Antibody mutations at the surface of a Bradyrhizobium helix-turn-helix protein

The surface this antibody Fv covers is made of helices and the loops beside them, with arginines and acidic side chains scattered among hydrophobic ones. It belongs to a helix-turn-helix domain-containing protein from Bradyrhizobium. Every structure and every change in binding described here is computed, not measured.

Target sequence: MDQQKLDRAIGRRLKTLRTQAGMTLNELAGRSGVSRAMIGRVERAQSSATAALLNKLCAALDVTLSDVVALAEKPPERLVRLGG

Starting design: VH: EVQLQESGPSLVKPSQTLSLTCSVTGDSVSEGIWSWIRKFPGNKLEYMGYIYLSGSTLYHPSLKSRISITRDTSKNQYYLQLNSVTTEDTATYYCASGFGIVWGAGTTVTVSS VL: DIVLTQSPATLSVTPGDSVSLSCRASQSISSWLHWYQQKSHESPRLLIKYATTLESGIPSRFSGSGSGTDFTLSINSVETEDFGMYFCQQVNNRLKTFGGGTKLEIK

A model of the two together, with the target as the first chain:
Amino acid sequence: MDQQKLDRAIGRRLKTLRTQAGMTLNELAGRSGVSRAMIGRVERAQSSATAALLNKLCAALDVTLSDVVALAEKPPERLVRLGG
Amino acid sequence: EVQLQESGPSLVKPSQTLSLTCSVTGDSVSEGIWSWIRKFPGNKLEYMGYIYLSGSTLYHPSLKSRISITRDTSKNQYYLQLNSVTTEDTATYYCASGFGIVWGAGTTVTVSS
Amino acid sequence: DIVLTQSPATLSVTPGDSVSLSCRASQSISSWLHWYQQKSHESPRLLIKYATTLESGIPSRFSGSGSGTDFTLSINSVETEDFGMYFCQQVNNRLKTFGGGTKLEIK
Repeated sequence: MDQQKLDRAIGRRLKTLRTQAGMTLNELAGRSGVSRAMIGRVERAQSSATAALLNKLCAALDVTLSDVVALAEKPPERLVRLGG
Repeated sequence: EVQLQESGPSLVKPSQTLSLTCSVTGDSVSEGIWSWIRKFPGNKLEYMGYIYLSGSTLYHPSLKSRISITRDTSKNQYYLQLNSVTTEDTATYYCASGFGIVWGAGTTVTVSS
Repeated sequence: DIVLTQSPATLSVTPGDSVSLSCRASQSISSWLHWYQQKSHESPRLLIKYATTLESGIPSRFSGSGSGTDFTLSINSVETEDFGMYFCQQVNNRLKTFGGGTKLEIK
């Protein structure tokens, strides 16, 4: 797994979830207990998020850690992506 | 920016399956959370369920045996399937981003013989 | 399930009146509550998010207050376009729930 690719995916997913929840970075920081600066760095993939940090963000966003870190691109042996 | 539009039949017979499509623009259905909500005659709103970015779903307990929410990321659409409908399923159906921040226009479905 | 009880069910007012709409939760939901307006033949419109934050583009005559179990939507000087249904929604629990609504109608 390319860590940089995973970090970009997590950052994108967290930003989408935050904006869908109608939260600013400051509001997510207040609700999660993670600093605004750290959330910003994680969203921009400038820092790798620890499991502990992700759990705090996920709790505030009402999602599970596995929802955010899942390999959405089809695990080879168990999942077939259907078109159309 | 983000826009959602419901489509599907306006009339469904009892015992049939209701199938609705939500077409999304301005954001990707593979990112985030996408919901179905319905409004009954009498103005009661019910959160039917949602699909997470991972593909996992959460459904209202009263619907869990009859509901399926799925998506097609290549078309940027997600879907509601509600099996074995009765007249009590007559409602206006909305798709929504996240937990209800941006809503579609809604589509009214009548379940009647 | 978290039950949200909105009161009154109907509120009849004259344009220019100031009003308060109540939403009471069956257990604490902290500040995890949204307020929506729905006019006839329209989809719901978000007014207030997280109990007190005014959504962009919503007139400042709308405000929200409360935390825990008791929440209030206030409209200072009701305008004719404000008549319609108002709903609260809790987003504290994984299963989101709505209040039964308050109808704001012209007296």

Numbering runs sequentially along each chain. Binder residues carry the label VH or VL, and all others belong to the target.

In the starting model, VH E31 forms a salt bridge with target R12, and VL K96 with target D62. VH I33, VH Y52 and VH L53 cover the region around target L17, V63 and D67, while VL W32 and VL Y50 rest against target M23 and R31. Each variant is made from, and compared with, the best design so far, called the reference.

1. May I ask whether VH S56T/VL K96A is bad news for binding? Result: Yes, the prediction is very bad news. Alanine at VL 96, in CDR-L3, cannot keep the lysine's salt bridge to target D62. In CDR-H2, VH S56 only grazes target D67, and threonine finds no lasting partner. Packing against target A60, V63 and D67 also suffers elsewhere. The missing charge pair is a plausible cause, but the two mutations come together, so neither can take the blame alone. The starting design remains the reference.

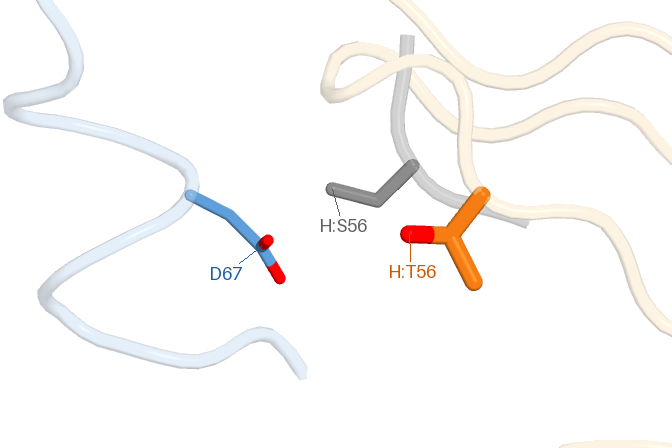
VH S56T is shown near target D67, with the old side chain in gray, the new one in orange and the target in blue. Dashes in these pictures mark polar contacts in a single prediction; a bond that most other predictions lack is treated as absent in the text.

2. Would you rate VH E31A as positive, negative or null for affinity? Result: Negative, by the prediction. This CDR-H1 glutamate pairs with target R12 and lies against T16, whereas alanine merely brushes T16. VH I33 also loses touch with target V63. A long, acidic side chain appears useful here because it can both reach the arginine and complement its charge. The glutamate stays.

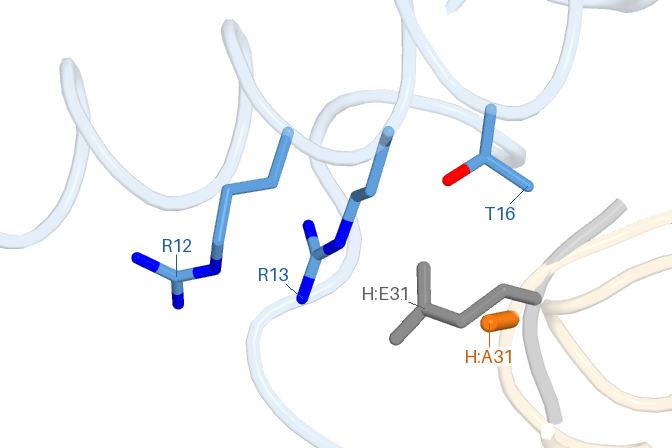
VH E31A is shown with target R12, R13 and T16.

3. Does VH S56G help, hurt or make no difference? Result: It hurts predicted binding badly. Locally, only the faint contact with target D67 disappears. Farther away, VH E31 gains a salt bridge to target R13, VH I101 meets target Q20, and VL T53 hydrogen-bonds to target E27, while some packing on target R12, V63 and A60 is lost. Glycine may let CDR-H2 settle differently, but this mixed exchange does not explain so large a drop. The reference is unchanged.

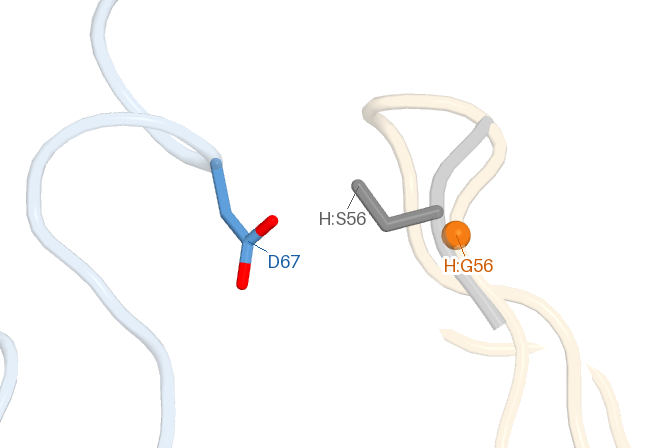
VH S56G is shown beside target D67.

4. Would you tell me whether the VL S31Y variant binds more tightly or more loosely than the reference? Result: More loosely, according to the model. The CDR-L1 serine hydrogen-bonds to target R31, and tyrosine replaces that bond with packing against the same arginine. Aromatic rings often make good partners for arginine, but here a small, well-placed hydroxyl seems to be worth more. The serine is retained.

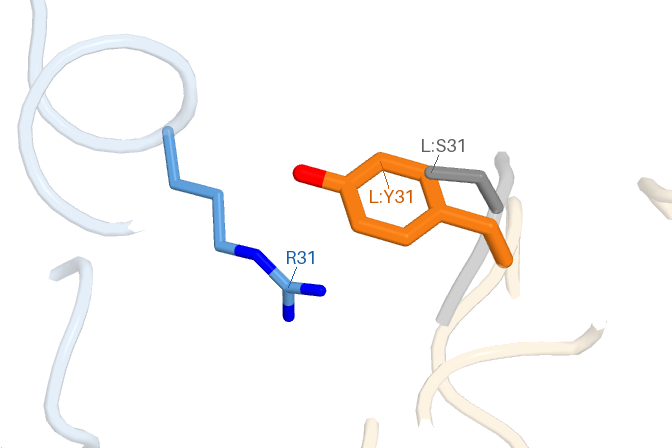
VL S31Y is shown beside target R31.

5. Is VL T53R/N93T bad news for binding? Result: No, it is predicted to be good news. In CDR-L2, threonine at VL 53 hardly reaches target E27, whereas the longer, positive arginine forms a salt bridge with it. VL 93, in CDR-L3, only skims target D62 before and after. The binder shifts on the target, and VL V91 and VL N92 gain backbone hydrogen bonds to target R31. In exchange, VH E31, VH L53 and VL W32 give up packing against target T16, L17 and A60, respectively. The salt bridge is an attractive explanation, though this variant does not separate the mutations. Both enter the new reference.

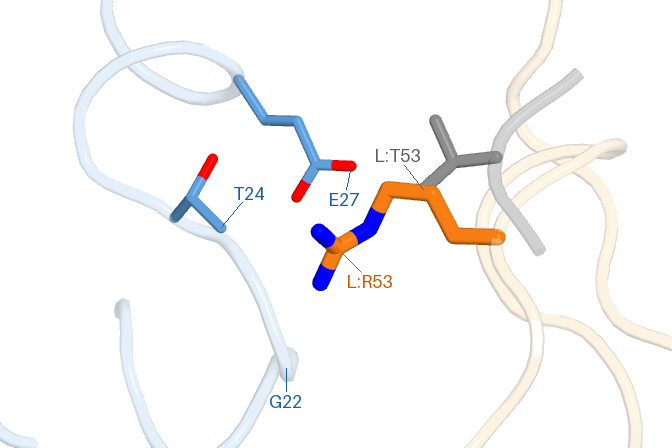
VL T53R is shown with target G22, T24 and E27.

6. Is VL Y50W positive, negative or null for affinity? Result: Negative, as computed. This CDR-L2 tyrosine hydrogen-bonds to the backbone of target A21 and leans on M23 and E27. Tryptophan lies against target A21, M23 and R31 but lacks that bond. VH L53 and VL W32 recover their contacts with target L17 and A60, yet the backbone bonds from VL V91 and VL N92 to target R31 vanish. The larger ring apparently cannot repay the lost hydrogen bonds, and the tyrosine stays.

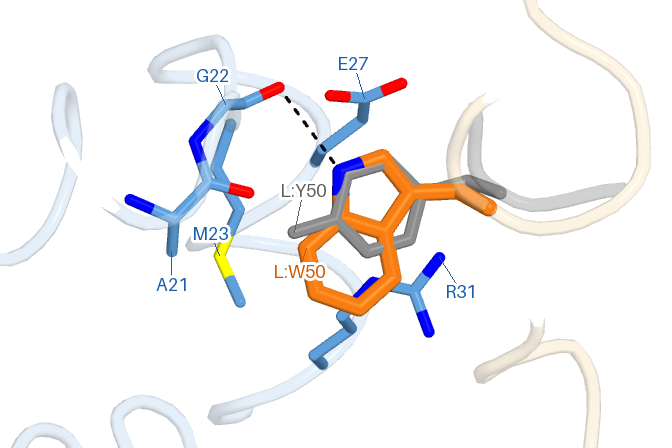
VL Y50W is shown with target A21, G22, M23, E27 and R31.

7. On the present reference, does VH S56G help, hurt or do neither? Result: It helps predicted binding. The serine by now hydrogen-bonds to target D67, and glycine gives that up. Elsewhere, VH L53 regains target L17 and VH S97 settles against target Q20. The same mutation did badly in variant 3, before VL T53R/N93T shifted the binder. Perhaps the freer backbone of glycine allows better packing only in this new orientation. A mutation's value can depend on the rest of the design, and this time VH S56G is carried forward.

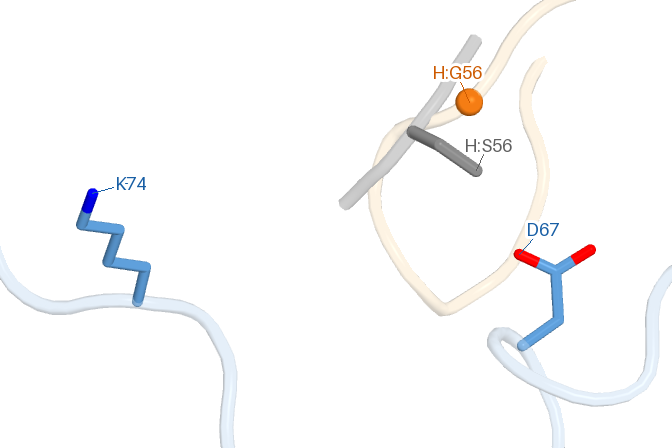
VH S56G is shown with target D67 and K74.

8. Does the VH Y52H/VL R53E variant bind more tightly or more loosely than the reference? Result: Far more loosely, in the prediction. In the reference, VH Y52 of CDR-H2 covers target V63 and D67, while VL R53 bonds to the backbone of target G22 and pairs with E27. The variant cannot be placed reliably on the target, so its contacts are unknown. Glutamate would probably repel target E27, and histidine offers less surface than tyrosine, but their effects cannot be separated. Neither is kept.

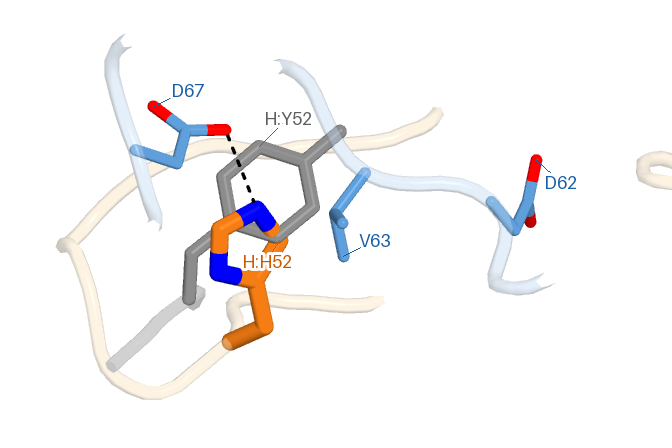
VH Y52H is shown with target D62, V63 and D67.

9. May I ask whether VH I33L is bad news for binding? Result: No, the model makes it good news. Isoleucine at this CDR-H1 position touches target L17 and V63 and has a backbone hydrogen bond to Q20. Leucine lies against target D62 and V63 instead. Around it, VH Y50 gains a hydrogen bond to the backbone of target D62, and VH F99 reaches target A21 and M23, although VL N92 loses its bond to target R31. The two side chains are the same size, so moving the branch point probably lets the neighbors fit better. Leucine joins the reference.

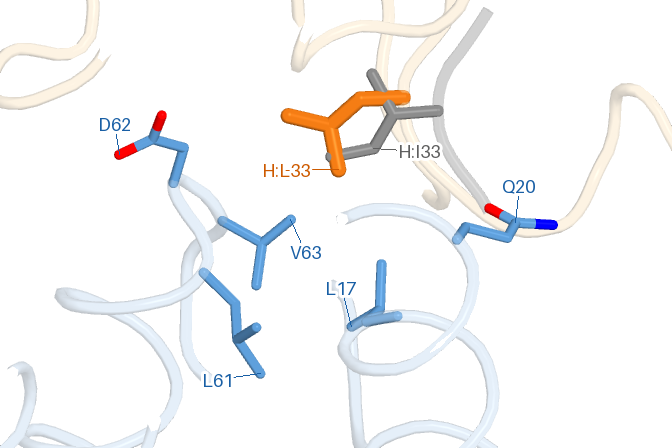
VH I33L is shown with target L17, Q20, L61, D62 and V63.

10. How would you rate VL N92K for affinity: positive, negative or null? Result: Strongly negative, by the prediction. The CDR-L3 asparagine scarcely meets target R31, and lysine restores a backbone hydrogen bond there. However, the positive VL K96 now sits close to that arginine. VH L33 also comes away from target D62 and V63, and VH F99 from target A21. Crowded positive charge and lost packing likely outweigh the new bond. The mutation is dropped.

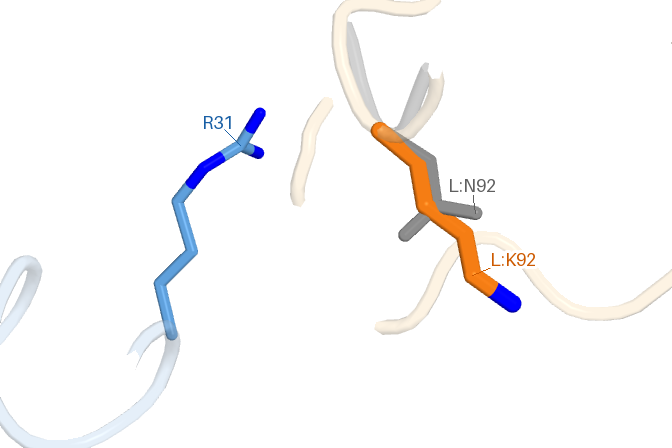
VL N92K is shown beside target R31.

11. Is VL Y50N helpful, harmful or neutral? Result: Very harmful to modelled binding. Asparagine hydrogen-bonds to target E27 and the backbone of G22, but abandons the tyrosine's bond to target A21 and its contact with M23. VH L33 loses target D62 and V63, and VH F99 loses target M23. New packing by VH I101, VL W32 and VL K49 evidently does not compensate. Together with the tryptophan variant, this suggests that the site favors both a ring and a hydroxyl that reaches target A21. The reference stands.

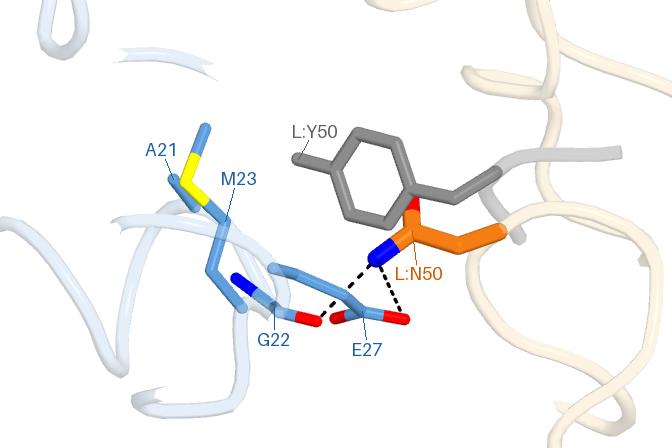
VL Y50N is shown with target A21, G22, M23 and E27.

12. Would you expect VH I101Y/VL Y50R to bind more tightly or more loosely than the reference? Result: Much more loosely, as computed. In the reference, VH I101 of CDR-H3 rests on target A21 and G22, and VL Y50 bonds to the same stretch of backbone. No trustworthy arrangement emerges for the variant. A bulky ring might crowd this turn, and arginine cannot reproduce tyrosine's shape, but either mutation or both could be responsible. Both are discarded.

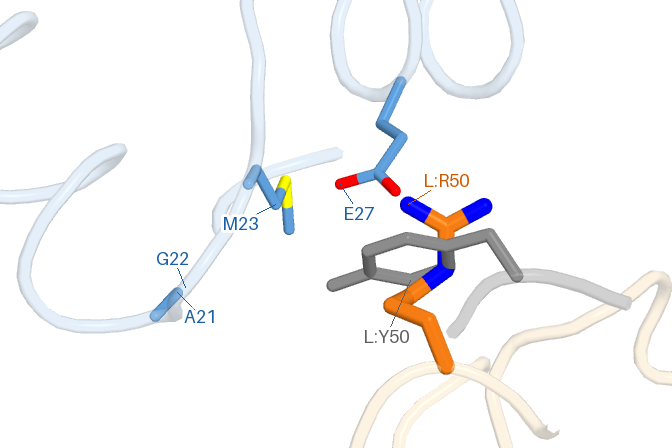
VL Y50R is shown with target A21, G22, M23 and E27.

13. Is VH L33F bad news for binding? Result: Yes, it is predicted to be. Phenylalanine keeps leucine's contact with target D62 but loses V63. The salt bridge from VH E31 to target R12 goes too, as does the bond from VH Y50 to the backbone of target D62, while VL W32 picks up target G30. Isoleucine, leucine and phenylalanine are all hydrophobic, so shape seems to decide among them. Leucine stays.

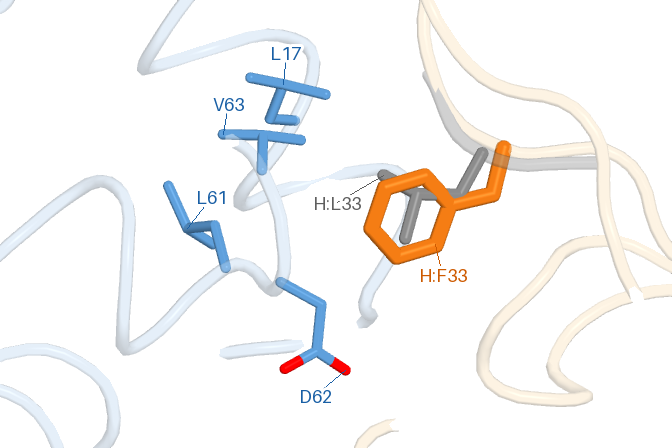
VH L33F is shown with target L17, L61, D62 and V63.

14. Would you call VH D27S/VL R94G positive, negative or null for affinity? Result: Negative, in the model. VH 27, in CDR-H1, has only a glancing contact with target Q20 either way. In CDR-L3, VL R94 lies against target D62, and glycine substitutes a backbone hydrogen bond. VH W34 gains contact with target Q20, and VL W32 loses target E27. Removing a positive side chain beside an aspartate may be the cost, though neither mutation is tested alone. Neither is adopted.

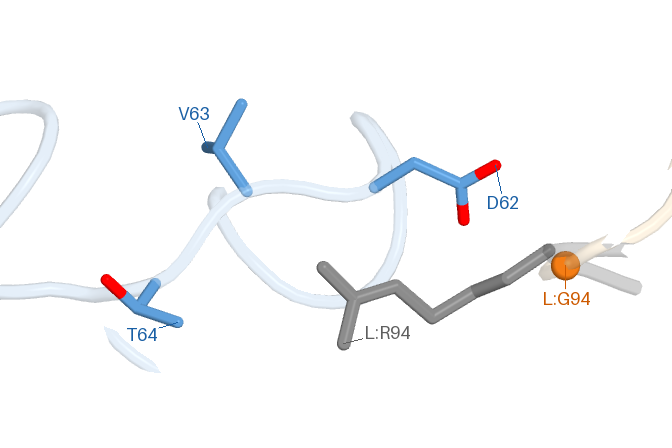
VL R94G is shown with target D62, V63 and T64.

15. Could you tell me whether VH Y50R binds more tightly or more loosely than the reference? Result: More loosely, the prediction says. This CDR-H2 tyrosine hydrogen-bonds to the backbone of target D62, whereas arginine hardly engages that residue despite its opposite charge. VH Y52 takes over the bond, and VL W32 and VL K49 add packing, but VH L33 loses target D62 and V63, and VH F99 loses target A21. A complementary charge seems of little use without suitable geometry. The tyrosine is kept.

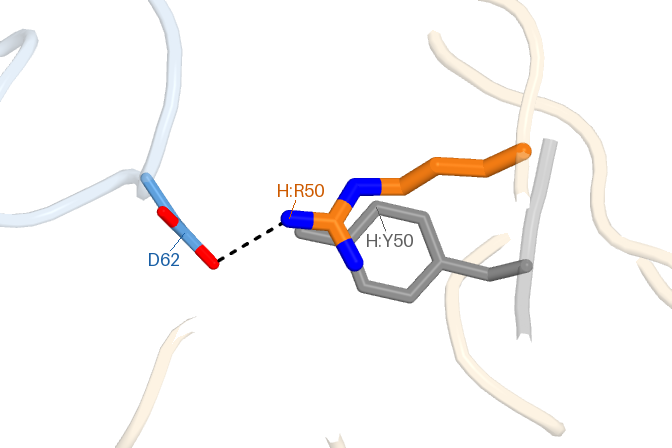
VH Y50R is shown beside target D62.

The best design overall is variant 9, which carries VH I33L/S56G and VL T53R/N93T. It is predicted to bind far better than the starting design, and its interface is modelled with confidence.

Final design: VH: EVQLQESGPSLVKPSQTLSLTCSVTGDSVSEGLWSWIRKFPGNKLEYMGYIYLSGGTLYHPSLKSRISITRDTSKNQYYLQLNSVTTEDTATYYCASGFGIVWGAGTTVTVSS VL: DIVLTQSPATLSVTPGDSVSLSCRASQSISSWLHWYQQKSHESPRLLIKYATRLESGIPSRFSGSGSGTDFTLSINSVETEDFGMYFCQQVNTRLKTFGGGTKLEIK

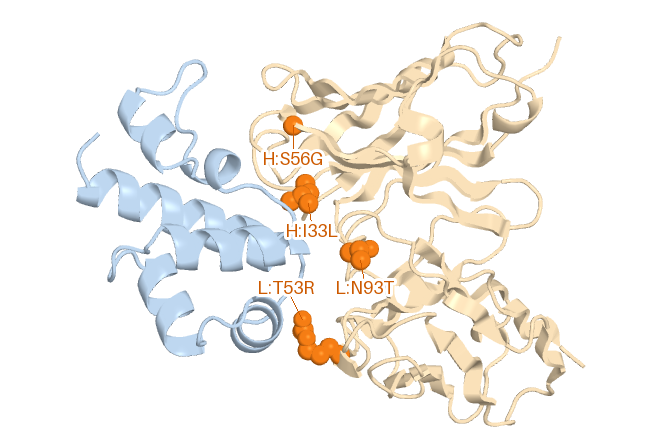
The whole final complex is shown with the target in pale blue, the binder in pale orange and the side chains that differ from the start as orange spheres.

What, then, does this target want from a binder? The predictions favor opposite charges placed within reach of each other: glutamate at VH 31 for target R12, arginine at VL 53 for target E27, and lysine at VL 96, with VL R94 nearby, for target D62. The evidence for these VL charges comes only from paired mutations. The predictions also favor tyrosines at VH 50 and VL 50 to bond with the target's backbone, leucine at VH 33 against target D62 and V63, and a small serine at VL 31. VH Y52, VH L53, VH F99, VH I101 and VL W32 supply the surrounding aromatic and aliphatic packing, and VH S54 offers a hydroxyl to target D67. Glycine at VH 56 is favored only once VL T53R/N93T is present.

The predictions argue against larger rings at VH 33, VL 31 and VL 50, against extra positive charge at VL 92 near target R31, and against gaining a hydrogen bond at the expense of the packing around target D62 and V63.